# Tuning a minibinder against a Bacillales Hsp90 activator homologue

The target is the Activator of Hsp90 ATPase homologue 1/2-like C-terminal domain-containing protein from Bacillales.

Target sequence: MEGKVLQMDGHRVVSFERYLKHPVEKVWRAITNPEHMAKWLTVQSEMELRVDGQLAFRWDNGDLVEGKITKIDPPHELEYTWLEEASGYSVVRWRLKDEGERCLLHLTHTFYEVAVVPDYLAGWHVHLEALDEVINDQFTRFPWERVKEMRSKYTSIMN

Starting binder: SKEEKKIRQLEFVLKLLEDVGKQIKESFAKIKKNPGNKREIKQHKRLQKYFSRFQEKFKRILKQ

In silico complex, binder last:
Amino acid sequence: MEGKVLQMDGHRVVSFERYLKHPVEKVWRAITNPEHMAKWLTVQSEMELRVDGQLAFRWDNGDLVEGKITKIDPPHELEYTWLEEASGYSVVRWRLKDEGERCLLHLTHTFYEVAVVPDYLAGWHVHLEALDEVINDQFTRFPWERVKEMRSKYTSIMN
Amino acid sequence: SKEEKKIRQLEFVLKLLEDVGKQIKESFAKIKKNPGNKREIKQHKRLQKYFSRFQEKFKRILKQ
Repeated sequence: MEGKVLQMDGHRVVSFERYLKHPVEKVWRAITNPEHMAKWLTVQSEMELRVDGQLAFRWDNGDLVEGKITKIDPPHELEYTWLEEASGYSVVRWRLKDEGERCLLHLTHTFYEVAVVPDYLAGWHVHLEALDEVINDQFTRFPWERVKEMRSKYTSIMN
Repeated sequence: SKEEKKIRQLEFVLKLLEDVGKQIKESFAKIKKNPGNKREIKQHKRLQKYFSRFQEKFKRILKQ
């Protein structure tokens, strides 16, 4: 499902929804366990799962995101700051709704200082596809070529 | 209306200042416990920079 950009008064929100064919608890572990996250999101992650807990996400190209958990209600809600030079101050929020044997995942990323560009949408789009693959035990490698494809798609959609 | 949108923007920036301010207080408490924590000192300075920028944003919106 394609991501959306919501223009709010004074900020912009990138929003994604996914139906995952797994219980909420399994999805929760995939988005909070560093070993799982190292497959679909980062190459290395640190996350203290408590309010005011620190986090750090690292990628092969030297990118670094640091932040703190601002809200956590397992297995349904996780919110943390996402601090990097390119995007400035931003906040990521995960919400998981129990849909029986399925999970409705809602991801938002709120930007307070920068305009939303196709790269933000393309990146999350592919990371969420990789997340689904990890949960299904089908993950082999992160498909960087697909990020390029999705960037072109979101560029066209956003004009 | 324009004034209603302006008020909502100001309220949002005030909430943002509150959230960053809490993070600054928490960061300082950690520095007090471990003054040699260079990572926390760097993060504290980043938070102060964000706070200053959001204060300027508030002033700019207020003048609109």

Every structure and binding outcome here comes from prediction rather than measurement.

## Side chains along the two helices

The first mutant is Q23K, on the binder's helix 1, where the glutamine hydrogen-bonds to the target's Y89. The predicted hold is looser than the starting design's, so the start remains the current lead. The mutant has no reliable pose, perhaps because lysine brings a positive charge near the target's K68.

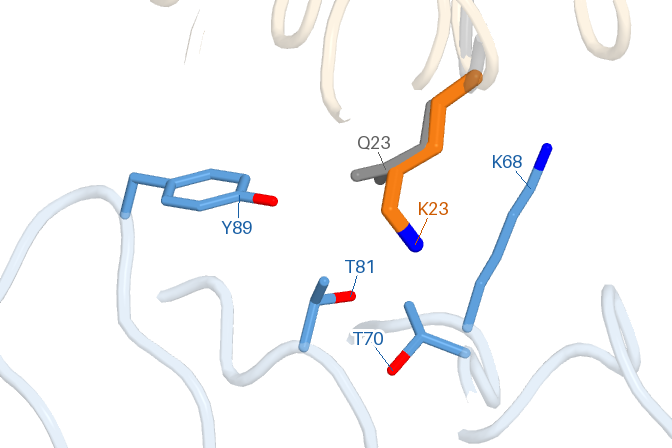
Q23K overlaid on the earlier pose near target K68, T70, T81 and Y89, with the old side chain gray, the new one orange and target residues blue. Each close-up shows one of several predicted models, with close polar atoms joined by dashes; some don't hold up in repeat predictions, and the text doesn't count them.

On helix 2, R39L replaces an arginine that forms salt bridges with the target's E46 and E66. Versus the current lead, this mutant is predicted to be the weaker binder. Its placement becomes uncertain, probably because leucine cannot pair with those acidic side chains.

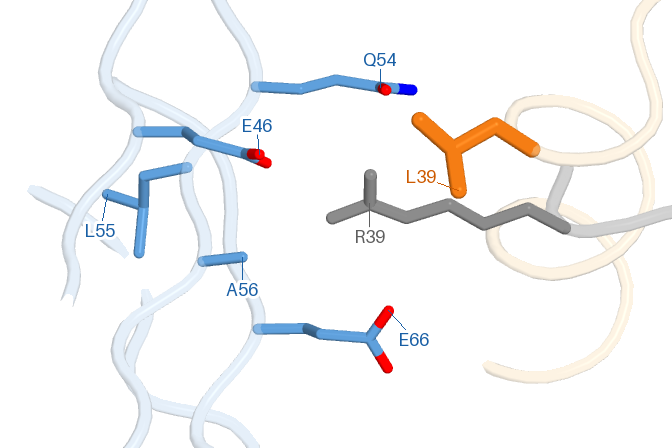
R39L beside target E46, Q54, A56 and E66.

Further along helix 2, F54L changes a ring that rests against the target's Y89 and E113. The mutation weakens predicted affinity. No convincing complex emerges, suggesting that leucine cannot stand in for the broad aromatic face.

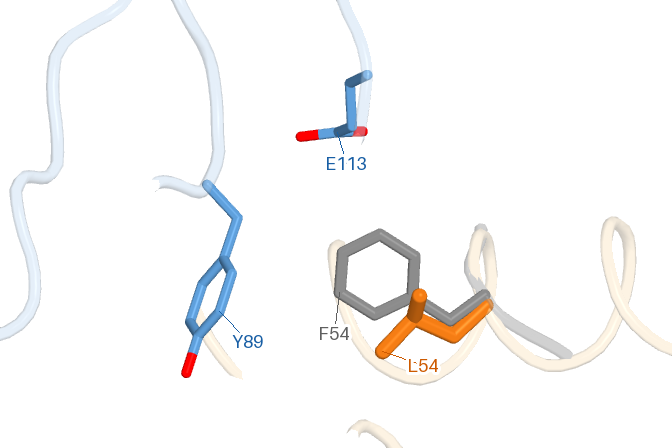
F54L overlaid on the earlier pose, with target Y89 and E113.

Back on helix 1, F12 lies against the target's H11 and Y112. After F12K, the binder is expected to hold on more loosely than the current lead. With no dependable pose, it is unclear why, though a long, charged side chain may suit this spot poorly.

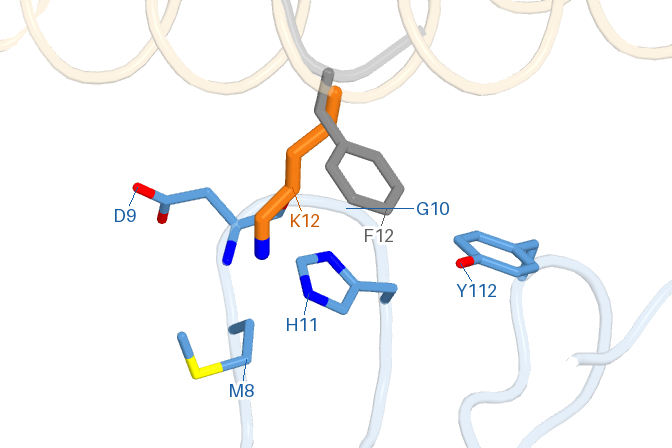
F12K overlaid on the earlier pose, near target D9, H11 and Y112.

Y50, on helix 2, covers the target's L83, G88 and Y89. Given Y50T, the model expects diminished binding, and the current lead stands. The binder no longer settles into a clear position. Threonine is probably too short to span this patch, and its branching near the backbone is less comfortable in a helix.

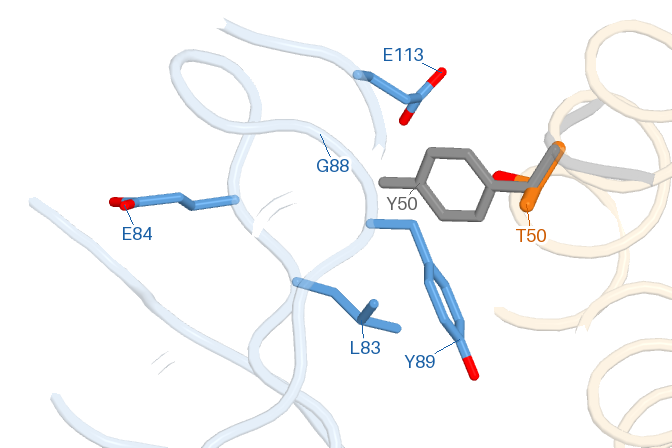
Y50T overlaid on the earlier pose, with target L83, G88 and Y89.

## Around the target's K68 and L83

Q23Y revisits the binder glutamine that hydrogen-bonds to the target's Y89. Predicted binding goes up, and this mutant becomes the current lead. The tyrosine lies against the target's K68, T81, L83 and Y89 and hydrogen-bonds to T81. The binder's E26 gains a salt bridge to target K68, while its K30 loses one to target D52. Covering more surface with an uncharged side chain is the likely benefit.

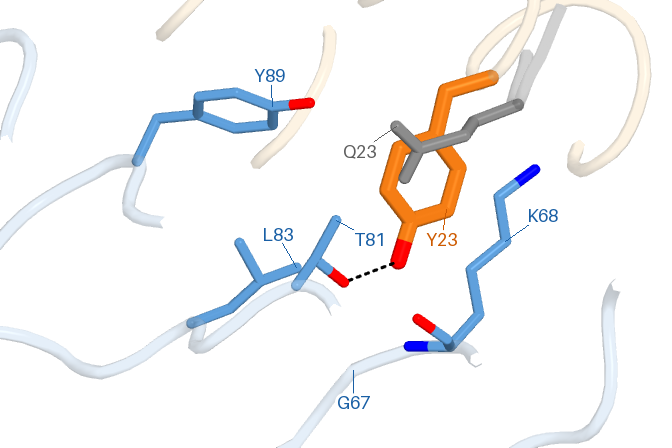
Q23Y among target K68, T81, L83 and Y89.

K33A trims a helix 1 lysine that has no lasting contact with the target. The modelled hold loosens, so K33 stays. The mutant cannot be placed with confidence, a result the lysine's contacts do not explain.

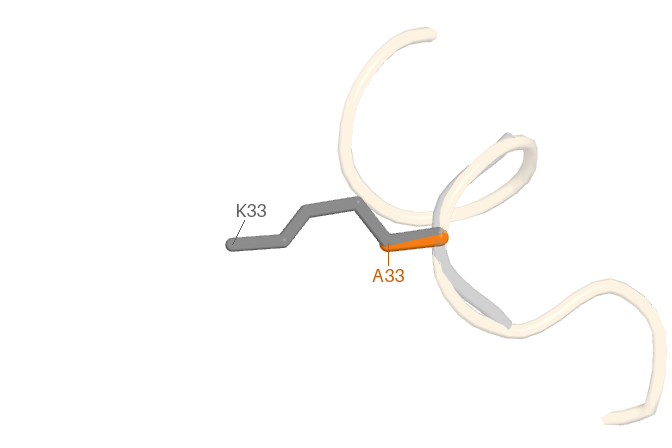
K33A overlaid on the earlier pose, with no target residue close enough to show.

L47F enlarges a helix 2 residue that only grazes the target's L83. This mutant is predicted to be the stronger binder and takes over as the current lead. The ring reaches the target's K68 and L83, plausibly filling space that leucine leaves open. The binder's Y23 now meets target T70 and gives up T81 and L83, so its hydrogen bond to T81 seems dispensable.

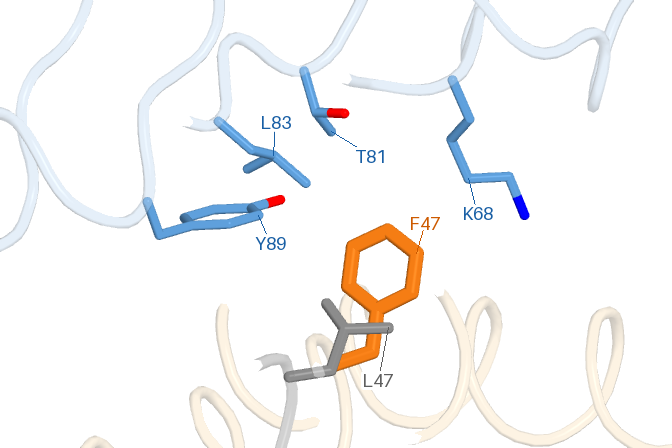
L47F with target K68, T81, L83 and Y89.

One helical turn away, Q43L replaces a glutamine that hydrogen-bonds to the backbone of the target's G67. The mutation improves predicted affinity and joins the current lead. Leucine nestles against the target's Q54, E66, G67 and K68. Even polar residues have carbon stems, and covering these, along with the exposed surface at the glycine, appears to be worth more than the hydrogen bond.

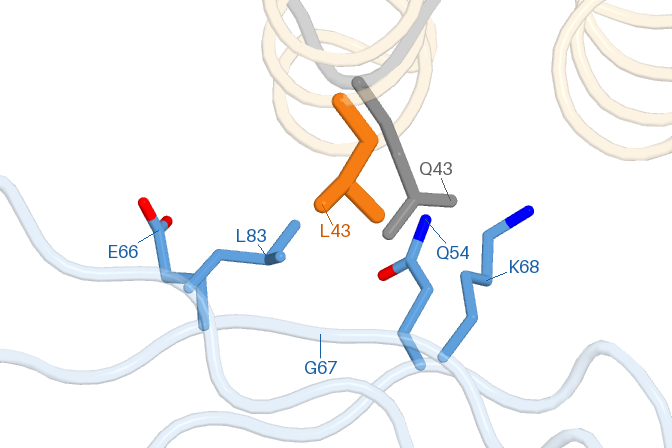
Q43L against target Q54, E66, G67 and K68.

Next door, the binder's K42 both leans on the target's E66 and forms a salt bridge with it. After K42M, the binder is expected to hold on far more loosely, so the lysine stays. Methionine still touches E66 but has no charge to pair with it. Although other contacts shift too, the missing salt bridge is the likeliest cause.

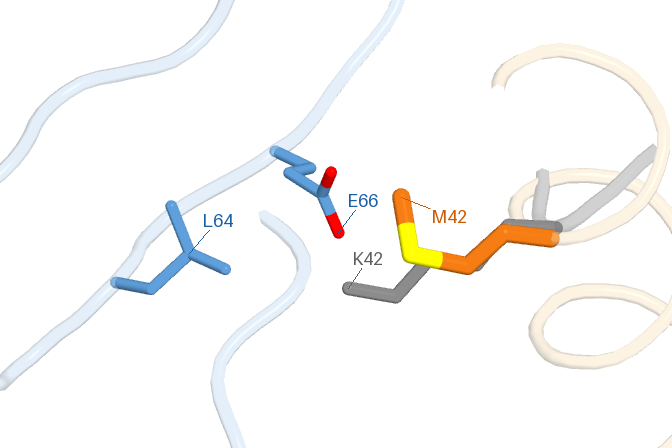
K42M beside target L64 and E66.

## The target's D9 and Y112 loops

Q9N shortens a helix 1 residue that just brushes the target's D9. The model expects essentially unaltered binding, and the current lead keeps Q9. Asparagine sits against D9, but exchanging one amide for another seems to matter little at this edge.

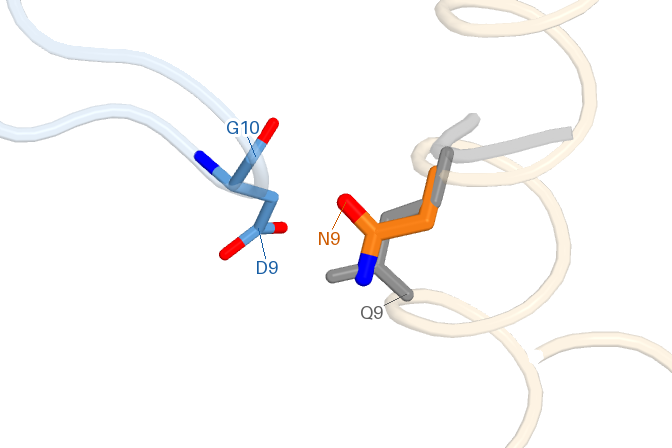
Q9N next to target D9 and G10.

L16A cuts back a helix 1 leucine that, in the current lead, touches the target's Y112. Predicted binding is about flat, and L16 is retained. Alanine still reaches Y112, which suggests that the extra bulk contributes little.

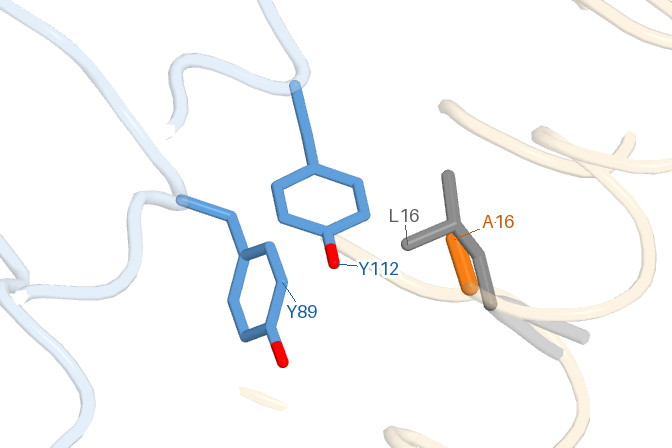
L16A with target Y89 and Y112.

F12S returns to the binder ring lying on the target's H11 and Y112. The predicted hold is tighter, making this mutant the current lead. Serine makes only glancing contact with the target's D9 and H11, while the binder's L16 regains contact with target Y89. The ring is apparently unnecessary. A small side chain may let helix 1 settle in a way that neither phenylalanine nor lysine allows.

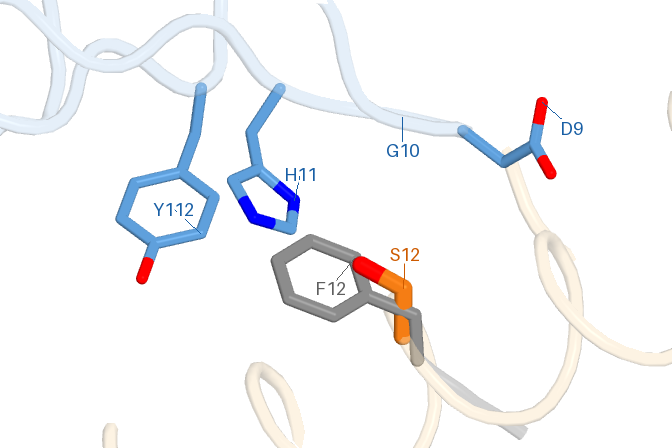
F12S near target D9, G10, H11 and Y112.

## Across the binding face and its margins

H44F changes a helix 2 histidine with no persistent target contact. The mutant is predicted to be the weaker binder and is set aside. Phenylalanine also stays clear of the target, and the binder's S27 gains a hydrogen bond to target K68. Neither observation accounts for the decline.

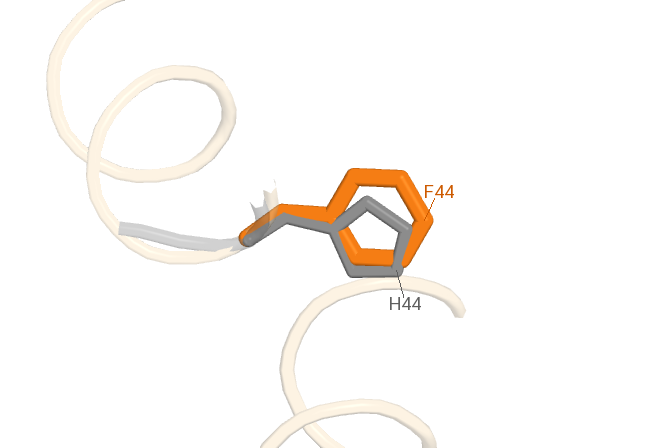
H44F, with no target residue close enough to show.

The next mutant combines R8K, Y23D, Y50I and R53K. In the current lead, R8 and R53 form salt bridges with the target's D9 and E113 respectively, Y23 touches its T70, and Y50 covers its L83, G88 and Y89. The combination greatly weakens predicted affinity, and none of it is kept.

The binder shifts on the target. Its K8 loses steady contact, while D23 pairs with target K68. I50 touches target Y89 and E113 but leaves L83 and G88, and K53 hydrogen-bonds to the backbone of target Y112. Lost aromatic packing and the loss of the original salt bridges could both contribute, but no single mutation can be blamed.

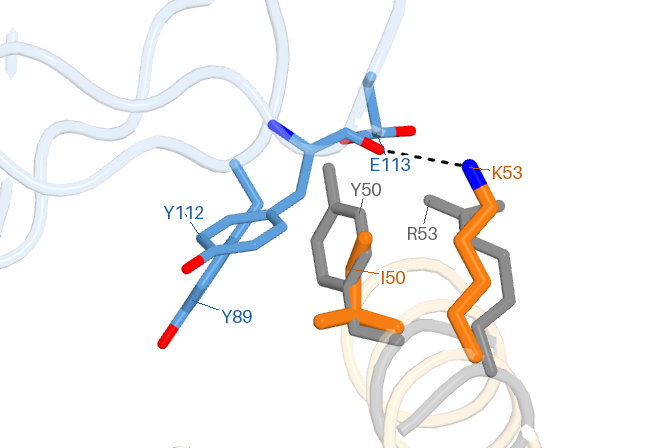
Y50I and R53K near target Y89, Y112 and E113, with the old binder overlaid on the new pose.

Another mutant combines D19E, Y23L, R46A and F51Y. The binder's D19 and F51 have no regular target contacts, and Y23 touches the target's T70. R46 forms a salt bridge with the target's E66 and hydrogen-bonds to the backbone of its L83. After these mutations, the binder is expected to hold on more tightly than the current lead, and all four are kept.

L23 rests on the target's K68 and Y89, A46 only skims its L83, and E19 and Y51 make no steady contact. The binder's Y50 also extends to target E113. Leucine may fit well beside the binder's F47, but the credit belongs to the set as a whole.

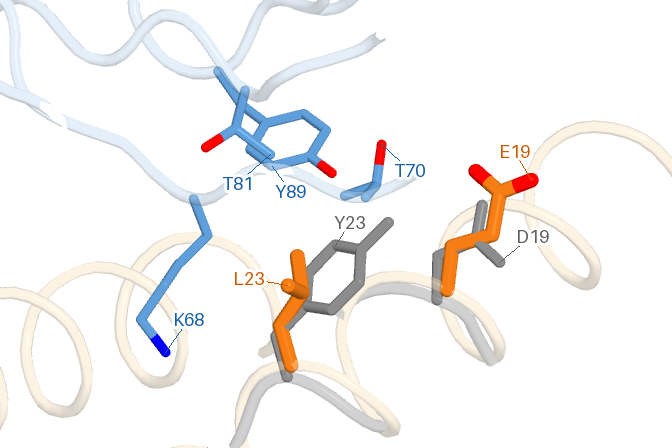
Y23L and D19E near target K68, T70, T81 and Y89.

## The whole interface

This mutant is the best overall, with a confidently modelled interface and far better predicted binding than the start. It carries F12S, D19E, Q23L, Q43L, R46A, L47F and F51Y.

Final binder: SKEEKKIRQLESVLKLLEEVGKLIKESFAKIKKNPGNKREIKLHKAFQKYYSRFQEKFKRILKQ

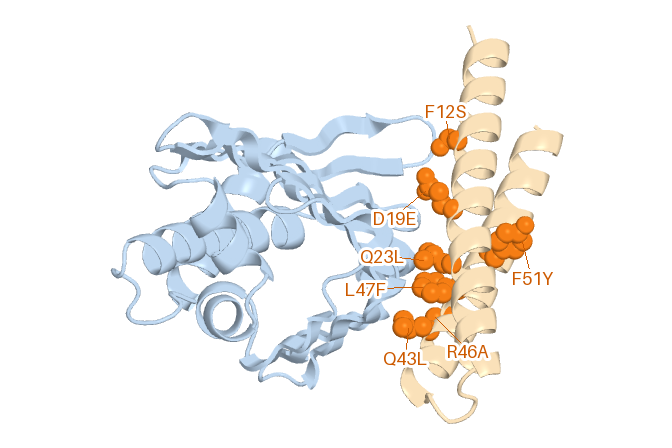
The final complex, with the target pale blue, the binder pale orange and side chains that differ from the start as orange spheres.

The predictions favor hydrophobic cover across the target's strands: binder L43 over target Q54 and E66 through K68, F47 over K68 and L83, and the aromatic Y50 and F54 around target Y89. Binder position 23 does well with an uncharged side chain that packs, either tyrosine or, in combination, leucine. At position 12, serine is preferred to phenylalanine, while positions 9 and 16 tolerate the smaller residues tried.

They also favor positive charge at binder positions 39 and 42, facing the target's acidic E46 and E66. Binder R8 and R53 pair with target D9 and E113, though neither is tested alone, and the salt bridge from binder R46 can be given up in the final combination.

The changes to avoid, by these predictions, are removing the charge at binder position 39 or 42, shrinking the rings at 50 or 54, and placing lysine at 12 or 23. K33A and H44F are also disfavored, so even positions that do not touch the target need checking before they are changed.